The target is a DUF6514 family protein from Dysosmobacter, or possibly one domain of it: MEKSLAGIAWCKGNPVHYYLLTEELENELKLYGVSVSYLGETAQTRGLTLSYQGAMRLLDLLRRGTVTPVTACDVVMDWLLDQD

The starting binder is a nanobody of 125 residues: QVQLVESGGGSVQAGGSLRLSCAASGYPLSLAVAGWFRQAPGKEREGVAALSWLARSTYYADSVKGRFTVSLDNAKNTVYLQMNSLKPEDTALYYCAAFRLTFERGDSGKDYSYWGQGTQVTVSA

Computed backbone of the complex, before any changes:
């Protein structure tokens, strides 16, 4: 599993890091997820999407909202359930 | 506790069609990436088709695009592979797999992937 920095936001003067998680399955099939880190705390999701662009759009949403680990998983689930 | 049961394999002549089914119990496939993998004799296992229902995303190997379609029936918790215009090169043992959506701190402490036993597809010239 690879973890790559996709964005930074600032919360109360401290950085929040947003990472793309990439798992390469067999024959170029990739699973994407997201990870959020703040003040030594991390929250992440795996098995989120097969779409790189979808994962990057979610990461941008998390960054723009300054989402921290405490609420990250709830925000991701709400995003998934509200998609039409 | 999560179980995947494939069915629908068999023998068919080139140009024919088959529909594979993978019924899941113990976890809703709508909260997973569900898909099909295959392994021909003497070859490495390869991903064939997969979908994420919640994320509205799909994957197809180049060799099957336009011929195979993956779909999910949430009411039956079953993922399908419709295989049309079959070729002898499609002969393989086909596996269903599911990769759970996980929400965790740090690394996962739970198994997130589950595999079926496989169903044989044989395509004769």
């Amino acid at each position: 599993m690879e973890k790559s920095l996709a964005g930074i936001a600032w919360c109360k003067g401290n950085p929040v890091h947003y990472y793309l998680l990439t798992e390469e399955l067999e024959n170029e099939l990739k699973l994407y997820g997201v990870s959020v880190s703040y003040l030594g705390e991390t929250a992440q999701t795996r098995g989120l999407t097969l779409s790189y662009q979808g994962a990057m759009r979610l990461l941008d949403l998390l960054r723009r909202g300054t989402v921290t680990p405490v609420t990250a998983c709830d925000v991701v689930m709400d995003w998934l359930l509200d998609q039409d | 506790q999560v179980q995947l049961v494939e069915s629908g394999g068999g023998s068919v002549q080139a140009g024919g069609s088959l529909r594979l089914s993978c019924a899941a119990s113990g976890y809703p496939l709508s909260l997973a990436v569900a898909g099909w993998f295959r392994q021909a004799p003497g070859k490495e296992r390869e991903g064939v088709a997969a979908l994420s229902w919640l994320a509205r995303s799909t994957y197809y190997a180049d060799s099957v695009k336009g011929r195979f379609t993956v779909s999910l029936d949430n009411a039956k918790n079953t993922v399908y592979l419709q295989m049309n215009s079959l070729k002898p090169e499609d002969t393989a043992l086909y596996y269903c797999a599911a990769f759970r959506l996980t929400f965790e701190r740090g690394d996962s402490g739970k198994d997130y992937s589950y595999w079926g036993q496989g169903t044989q597809v044989t395509v004769s010239a």

The site combines target strands around Leu25–Leu31 and Glu41–Arg46, a loop from Gly47 to Ser51, and a helical surface bearing Cys73, Val76, Met77 and Leu80. The binder's CDR3 forms backbone hydrogen bonds with target Gln44 and Arg46 and sets Phe103 against the helix. CDR2 lies over target Thr49 and Leu50, while binder Val33, Phe37 and Phe99 cover a group of target leucines. Residues are numbered sequentially along each chain, not by an antibody scheme.

All structures and binding effects here are computed predictions, not measurements. Each design is compared with the parent, the best design so far, and replacements always refer to the binder.

Ala50Ser/Ser52Gly/Ser57Asn/Tyr59Trp is predicted to diminish binding sharply. In the parent, Ser57 hydrogen-bonds to target Thr49 and the backbone of Leu50, and Tyr59 rests against target Leu29 and Leu50. Binder positions 50 and 52 only graze the surface. The variant cannot be placed reliably on the target, so its contacts are unknown and no single CDR2 replacement can be blamed.

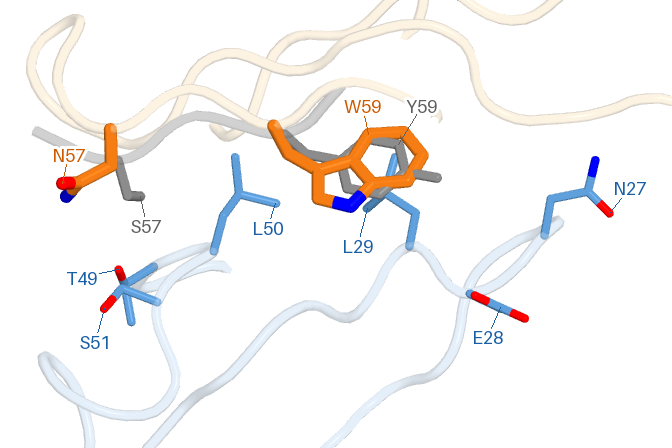
Tyr59Trp and Ser57Asn are laid onto the parent's pose near target Leu29, Thr49 and Leu50, with old side chains gray, new ones orange and target residues blue. The close-ups each come from a single predicted structure, whose polar contacts are dashed; the description keeps to bonds found in a majority of the models.

Phe103Tyr gives a poorer predicted binder. The parent's phenylalanine sits between target Thr45 on the strand and Cys73, Val76 and Met77 on the helix. Tyrosine keeps Thr45 and Cys73 but loses Val76 and Met77, and neighboring binder Thr102 loses a hydrogen bond. The hydroxyl lengthens a rigid ring, which may prevent it from settling into this space.

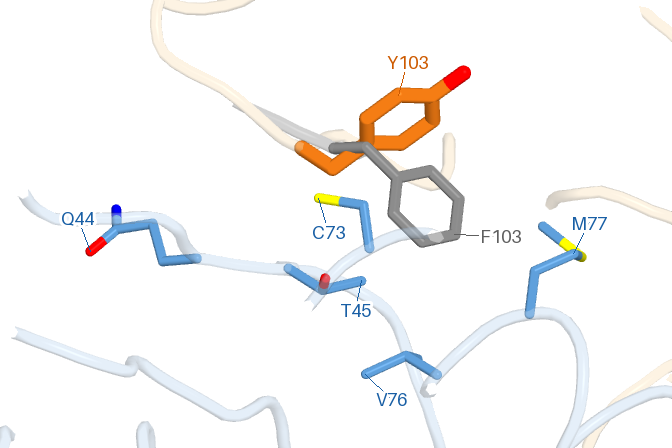
Phe103Tyr is shown with target Thr45, Cys73, Val76 and Met77.

With Gly106Ser, predicted binding is essentially unchanged. This CDR3 glycine brushes target Thr42 and Gln44, and serine brushes only Thr42. There appears to be room for a small side chain, but serine finds no useful partner. The parent stays.

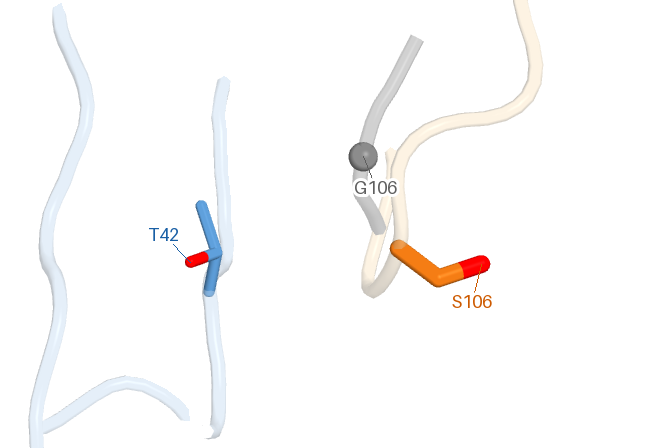
Gly106Ser is shown beside target Thr42.

Ala50Gly/Ser57Glu/Phe103Met/Ser108Asp makes a far poorer predicted binder. No dependable pose emerges. The set disturbs separate parts of the interface, exchanging the small, hydrogen-bonding Ser57 for a long acid and the ring at 103 for a flexible chain. Either could matter, as could the replacements at the lightly engaged positions 50 and 108.

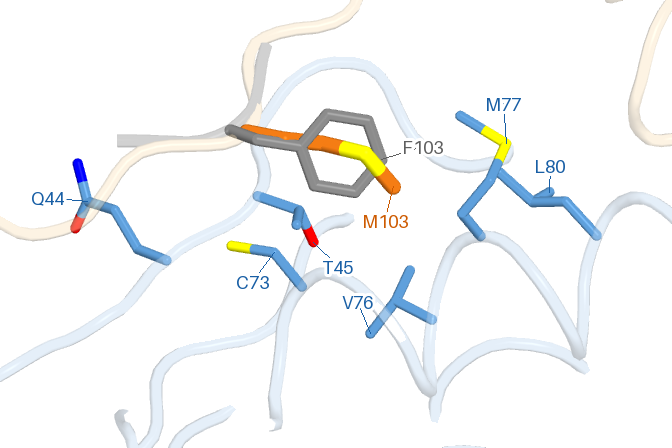
Phe103Met is shown among target Thr45, Cys73, Val76, Met77 and Leu80.

Leu101Trp leaves predicted binding about where it was. Leucine in this CDR3 position contacts target Leu48, and the larger indole also reaches Met77 and Leu80. Meanwhile, binder Thr102 loses a hydrogen bond and Arg56 loses its packing against target Asp84. Those losses may offset the added hydrophobic contact, and the tryptophan is not kept.

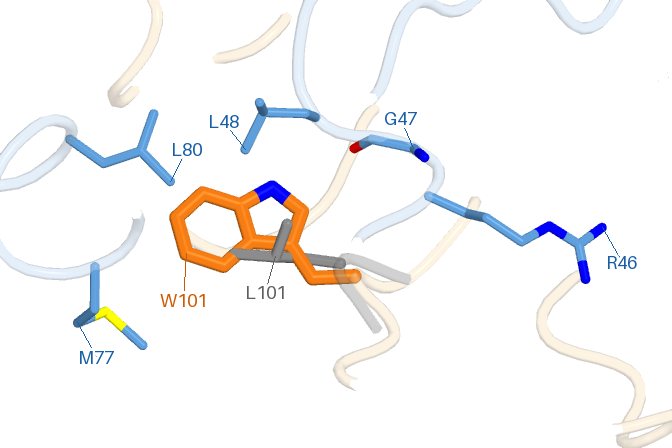
Leu101Trp is shown with target Leu48, Met77 and Leu80.

Thr102Val is predicted to boost binding. Threonine pairs its backbone with that of target Arg46 and also offers it a side-chain hydrogen bond. Valine keeps the backbone pairing and gives up the hydroxyl. Nearby, binder Glu104 gains a salt bridge to target Arg46 and contact with Gln44, and the backbone of binder Lys110 gains a hydrogen bond to Arg46. Valine favors an extended backbone, so it may help CDR3 settle along the target strand. This design becomes the parent.

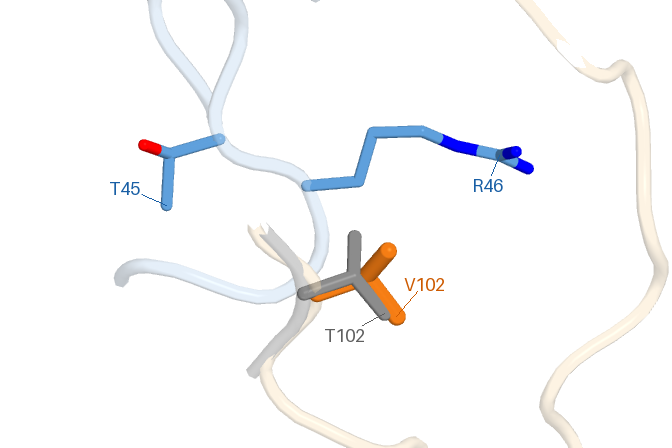
Thr102Val is shown alongside target Thr45 and Arg46.

Leu101Met has little effect on predicted binding. Methionine retains target Leu48 and extends to Leu80, with small contact gains and losses elsewhere. As with tryptophan, reaching farther across this hydrophobic patch brings no clear advantage, and leucine remains.

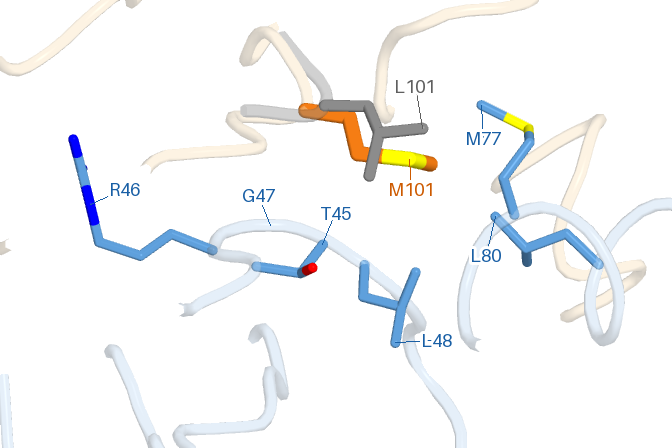
Leu101Met is shown near target Leu48, Met77 and Leu80.

Arg56Asn/Tyr59Asp/Asp107Phe/Tyr112Arg is predicted to diminish binding. The parent's Arg56 hydrogen-bonds to the backbone of target Leu80 and Gln83, whereas the shorter asparagine holds no lasting contact. Phe107 finds none either. Asp59 still meets target Leu29 and Leu50, but puts a charge against hydrocarbon. Arg112 forms a salt bridge with target Glu23 while also approaching the like charge of Arg46. There are several plausible costs, and this design cannot separate them.

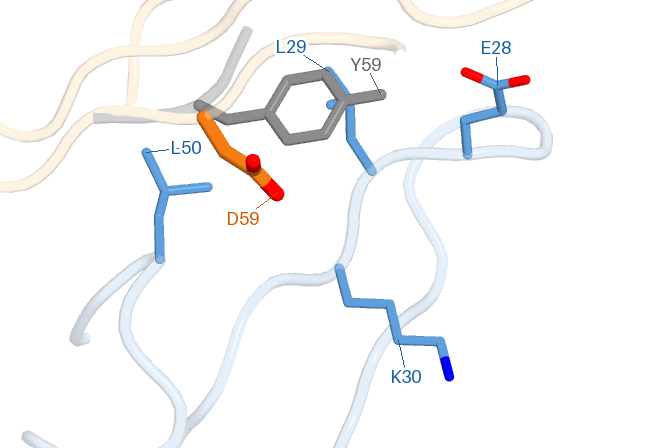
Tyr59Asp is shown with target Glu28, Leu29, Lys30 and Leu50.

Ser52Tyr alone yields a much poorer predicted binder. The serine in CDR2 makes only glancing contact with target Leu48 and Leu50, and with tyrosine the complex has no reliable arrangement. The likely explanation is that the ring does not fit between CDR2 and the target loop. A residue with little contact can still occupy a tight space.

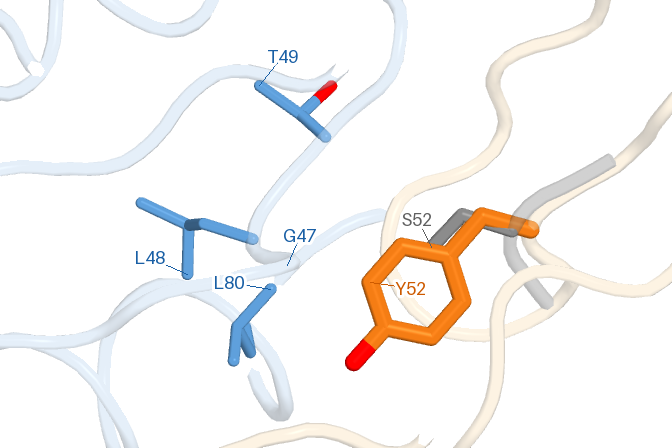
Ser52Tyr is shown by target Gly47, Leu48, Thr49 and Leu80.

Predicted binding is diminished by Gly109Pro. Both residues merely skim target Arg46, and binder Tyr112 even gains contact with target Glu23 and Leu31, so the contacts do not explain the decline. Proline may restrict a bend in CDR3 that glycine accommodates easily.

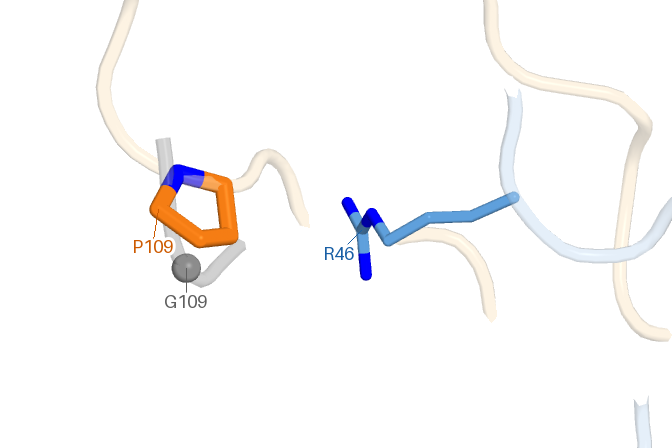
Gly109Pro is shown near target Arg46.

Leu51Pro/Tyr59Leu/Arg105Pro/Lys110Gln is predicted to diminish binding severely. In the parent, Arg105 forms a salt bridge with target Glu41 and lies against Ala43 and Pro69. Tyr59 covers target Leu29 and Leu50, the Lys110 backbone bonds to target Arg46, and Leu51 is hardly involved. The variant has no trustworthy pose. Prolines in both CDR2 and CDR3 could distort the backbone, although their effects cannot be separated from the other replacements.

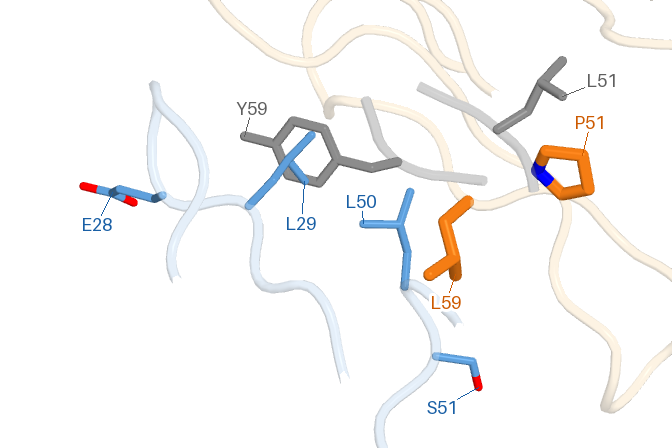
Tyr59Leu and Leu51Pro are shown with target Glu28, Leu29, Leu50 and Ser51.

Tyr59Trp by itself is about neutral for predicted binding. The indole preserves tyrosine's contacts with target Leu29 and Leu50 and adds Glu28. Either aromatic ring seems to suit this surface, and tyrosine stays. The result also suggests that Trp59 alone does not account for the large drop in the first design, though the parent has since changed.

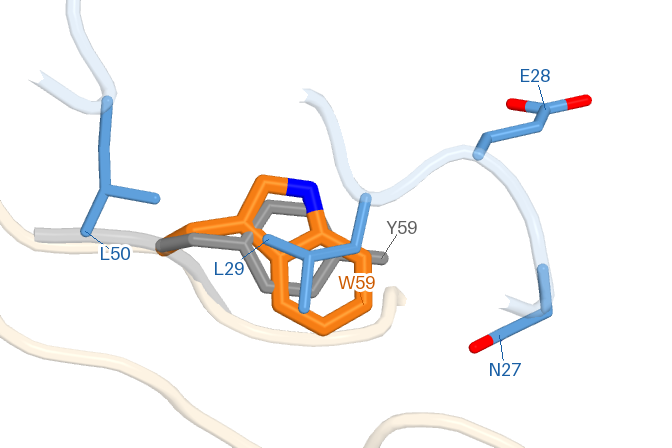
Tyr59Trp is shown against target Asn27, Glu28, Leu29 and Leu50.

The Arg105Tyr design is a poorer predicted binder. Tyrosine keeps contact with target Ala43 but loses both Pro69 and the salt bridge to Glu41. Arginine probably suits this edge of the site because its long stem can lie along nonpolar residues while its tip reaches polar partners.

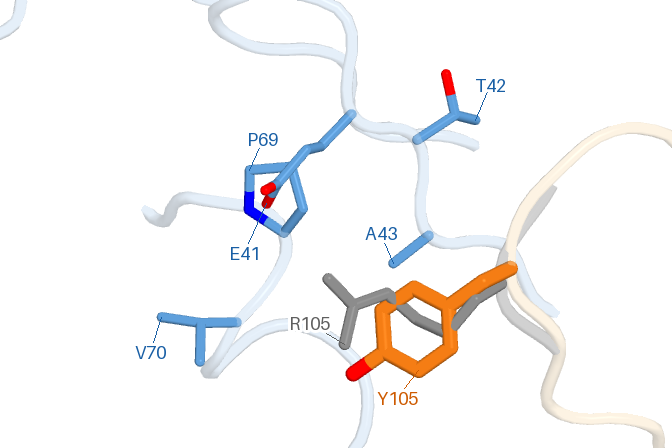
Arg105Tyr is shown with target Glu41, Ala43 and Pro69.

Ser52Ala/Phe103Gln/Gly106Asn/Tyr112Pro is predicted to boost binding. Ala52 now nestles against target Leu50, consistent with a small nonpolar residue fitting this space. Gln103 loses target Val76 but retains Thr45, Cys73 and Met77, adding hydrogen bonds to Thr45 and the Cys73 backbone. This pocket can evidently accept a polar group, perhaps because a flexible side chain can steer it toward partners.

Asn106 loses the glycine's backbone hydrogen bonds to target Thr42 and Gln44, present in this parent, and Pro112, like the tyrosine, only grazes target Arg46. Elsewhere, binder Leu101 gains target Thr45 and Met77, and binder Leu54 gains target Leu81. The improvement belongs to the set, and all four replacements pass into the new parent.

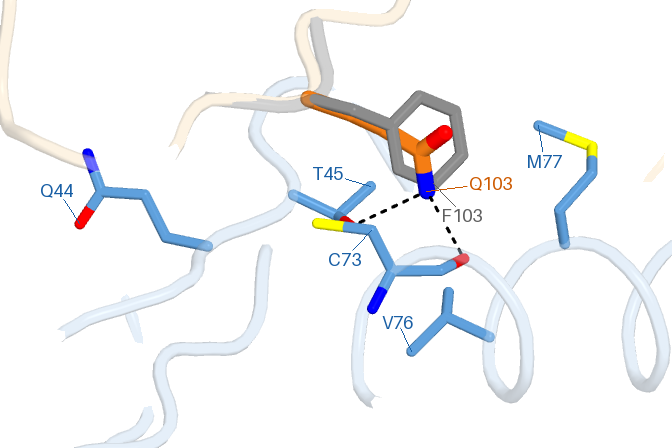
Phe103Gln is shown among target Thr45, Cys73, Val76 and Met77.

Leu101Pro produces a poorer predicted binder. Leucine now bridges target Thr45, Leu48 and Met77, while proline makes only faint contact along Thr45–Gly47. Leucine, methionine and tryptophan all reach Leu48, so the loss probably reflects proline's short reach, perhaps together with its constraint on the backbone.

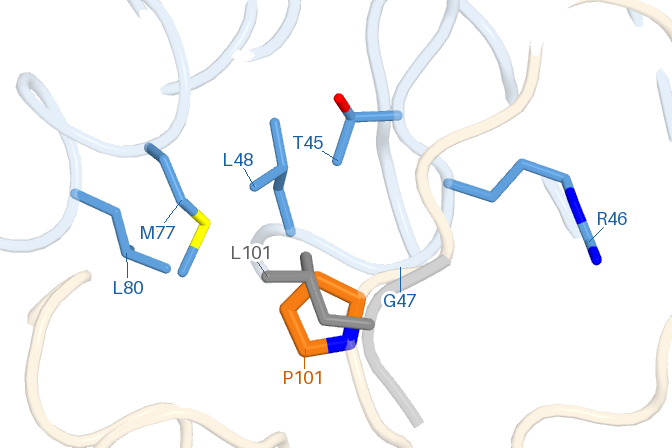
Leu101Pro is shown with target Thr45, Arg46, Gly47, Leu48 and Met77.

Leu51Phe/Val102Gly/Glu104Tyr/Pro112Leu is predicted to diminish binding. Positions 102 and 104 keep their backbone pairing with the target strand. Tyr104 lies against target Gln44 and Arg46, but lacks glutamate's side-chain hydrogen bond to the former and salt bridge to the latter. Glycine at 102 may also loosen the loop. Phe51 remains peripheral, and Leu112 gains contact with target Arg46. The lost polar interactions are a plausible cause, though not an isolated one.

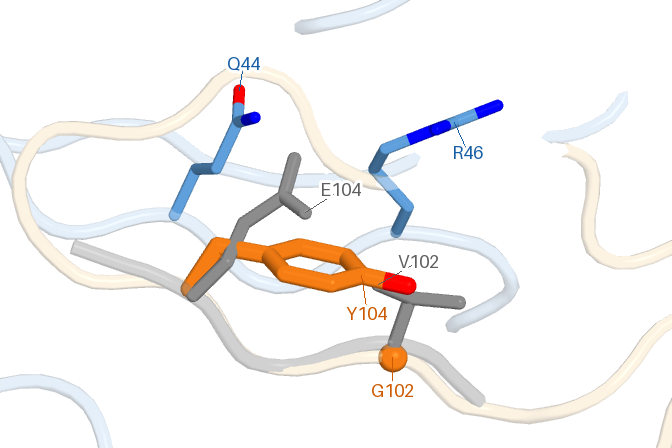
Glu104Tyr and Val102Gly are shown beside target Gln44 and Arg46.

On its own, Pro112Leu makes a better predicted binder. Proline scarcely reaches target Arg46, whereas leucine rests against it. An arginine has a hydrocarbon stem that a nonpolar side chain can cover without adding charge, which may explain the gain. The previous decline therefore likely came from among the accompanying replacements. Leu112 is carried forward.

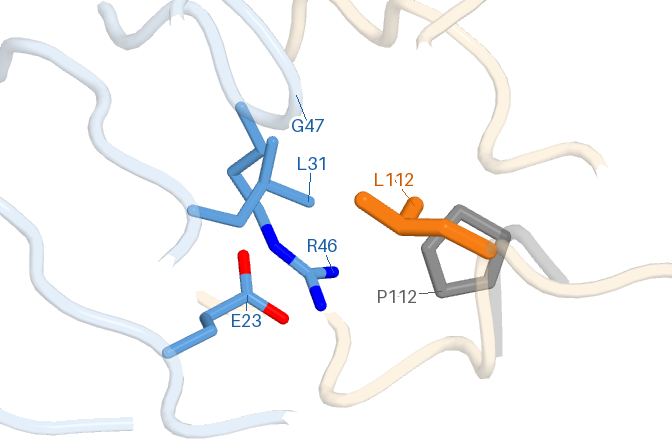
Pro112Leu is shown with target Glu23, Leu31 and Arg46.

Reversing a charge with Lys110Asp makes no appreciable difference to predicted binding. Both residues hydrogen-bond to target Arg46 through their backbone, and aspartate forms no salt bridge. The side chain appears to contribute little, so the parent keeps lysine.

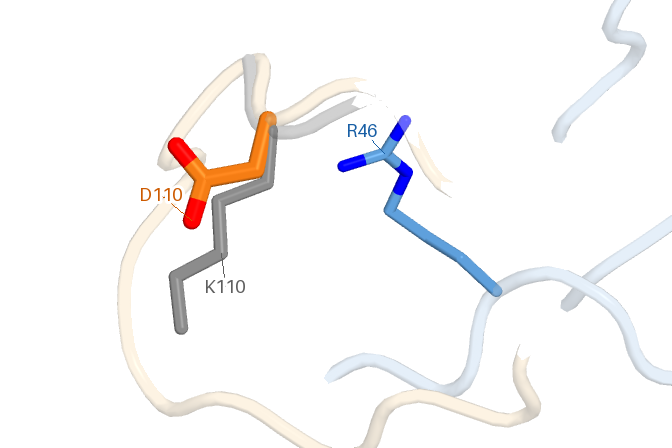
Lys110Asp is shown next to target Arg46.

Thr58His leaves predicted binding much the same. Threonine and histidine both make only marginal contact with target Leu50, suggesting that this CDR2 side chain has little role at the interface. The parent is retained.

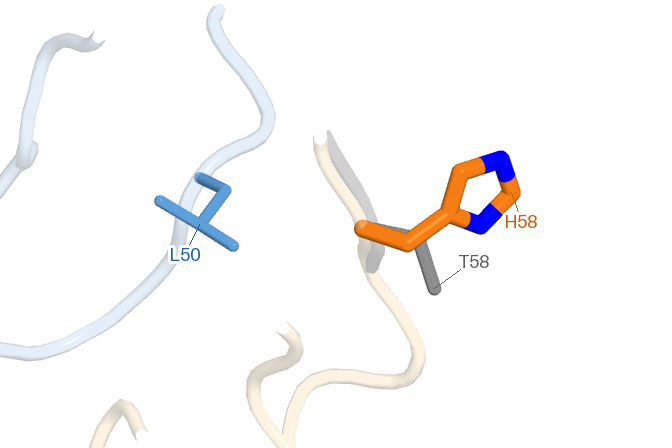
Thr58His is shown near target Leu50.

The best design overall carries Ser52Ala/Thr102Val/Phe103Gln/Gly106Asn/Tyr112Leu relative to the start. It is a far better predicted binder than the starting nanobody, and its interface is modelled with confidence.

Its sequence is: QVQLVESGGGSVQAGGSLRLSCAASGYPLSLAVAGWFRQAPGKEREGVAALAWLARSTYYADSVKGRFTVSLDNAKNTVYLQMNSLKPEDTALYYCAAFRLVQERNDSGKDLSYWGQGTQVTVSA

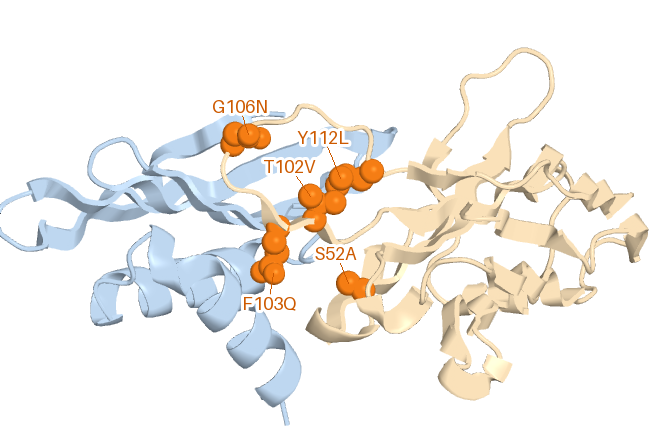
The whole final complex is shown with the target pale blue, the binder pale orange and the side chains that differ from the start as orange spheres.

For this target, the predictions favor a CDR3 that pairs its backbone with the Gln44–Arg46 strand through binder positions 102 and 104. Valine is preferred to threonine at 102. Target Arg46 is a hub, meeting the acid of binder Glu104, the backbone of residue 110 and the nonpolar side chain of Leu112. Position 101 needs a hydrophobic residue long enough to reach target Leu48. Position 103 should fit between target Thr45 and the helix, as phenylalanine does and as glutamine does with added hydrogen bonds. Arginine is favored over tyrosine at 105, where it ends up contacting target Ala43, Pro69 and the Thr42 backbone.

In CDR2, the favored pattern is a small residue at 52 and an aromatic ring at 59 over target Leu29. The best design also keeps Ser57 bonded to the target's Thr49–Leu50 loop and Arg56 reaching target Gln83 and Asp84, although neither was varied alone. Binder Val33, Phe37, Leu54 and Phe99 cover target leucines and binder Arg45 pairs with target Glu26, all without being tested by replacement.

The predictions argue against a bulky ring at 52, tyrosine at 103 or 105, and proline at 101 or 109. They show little to gain from larger side chains at 59 and 101, or from the replacements tried at 58 and 110.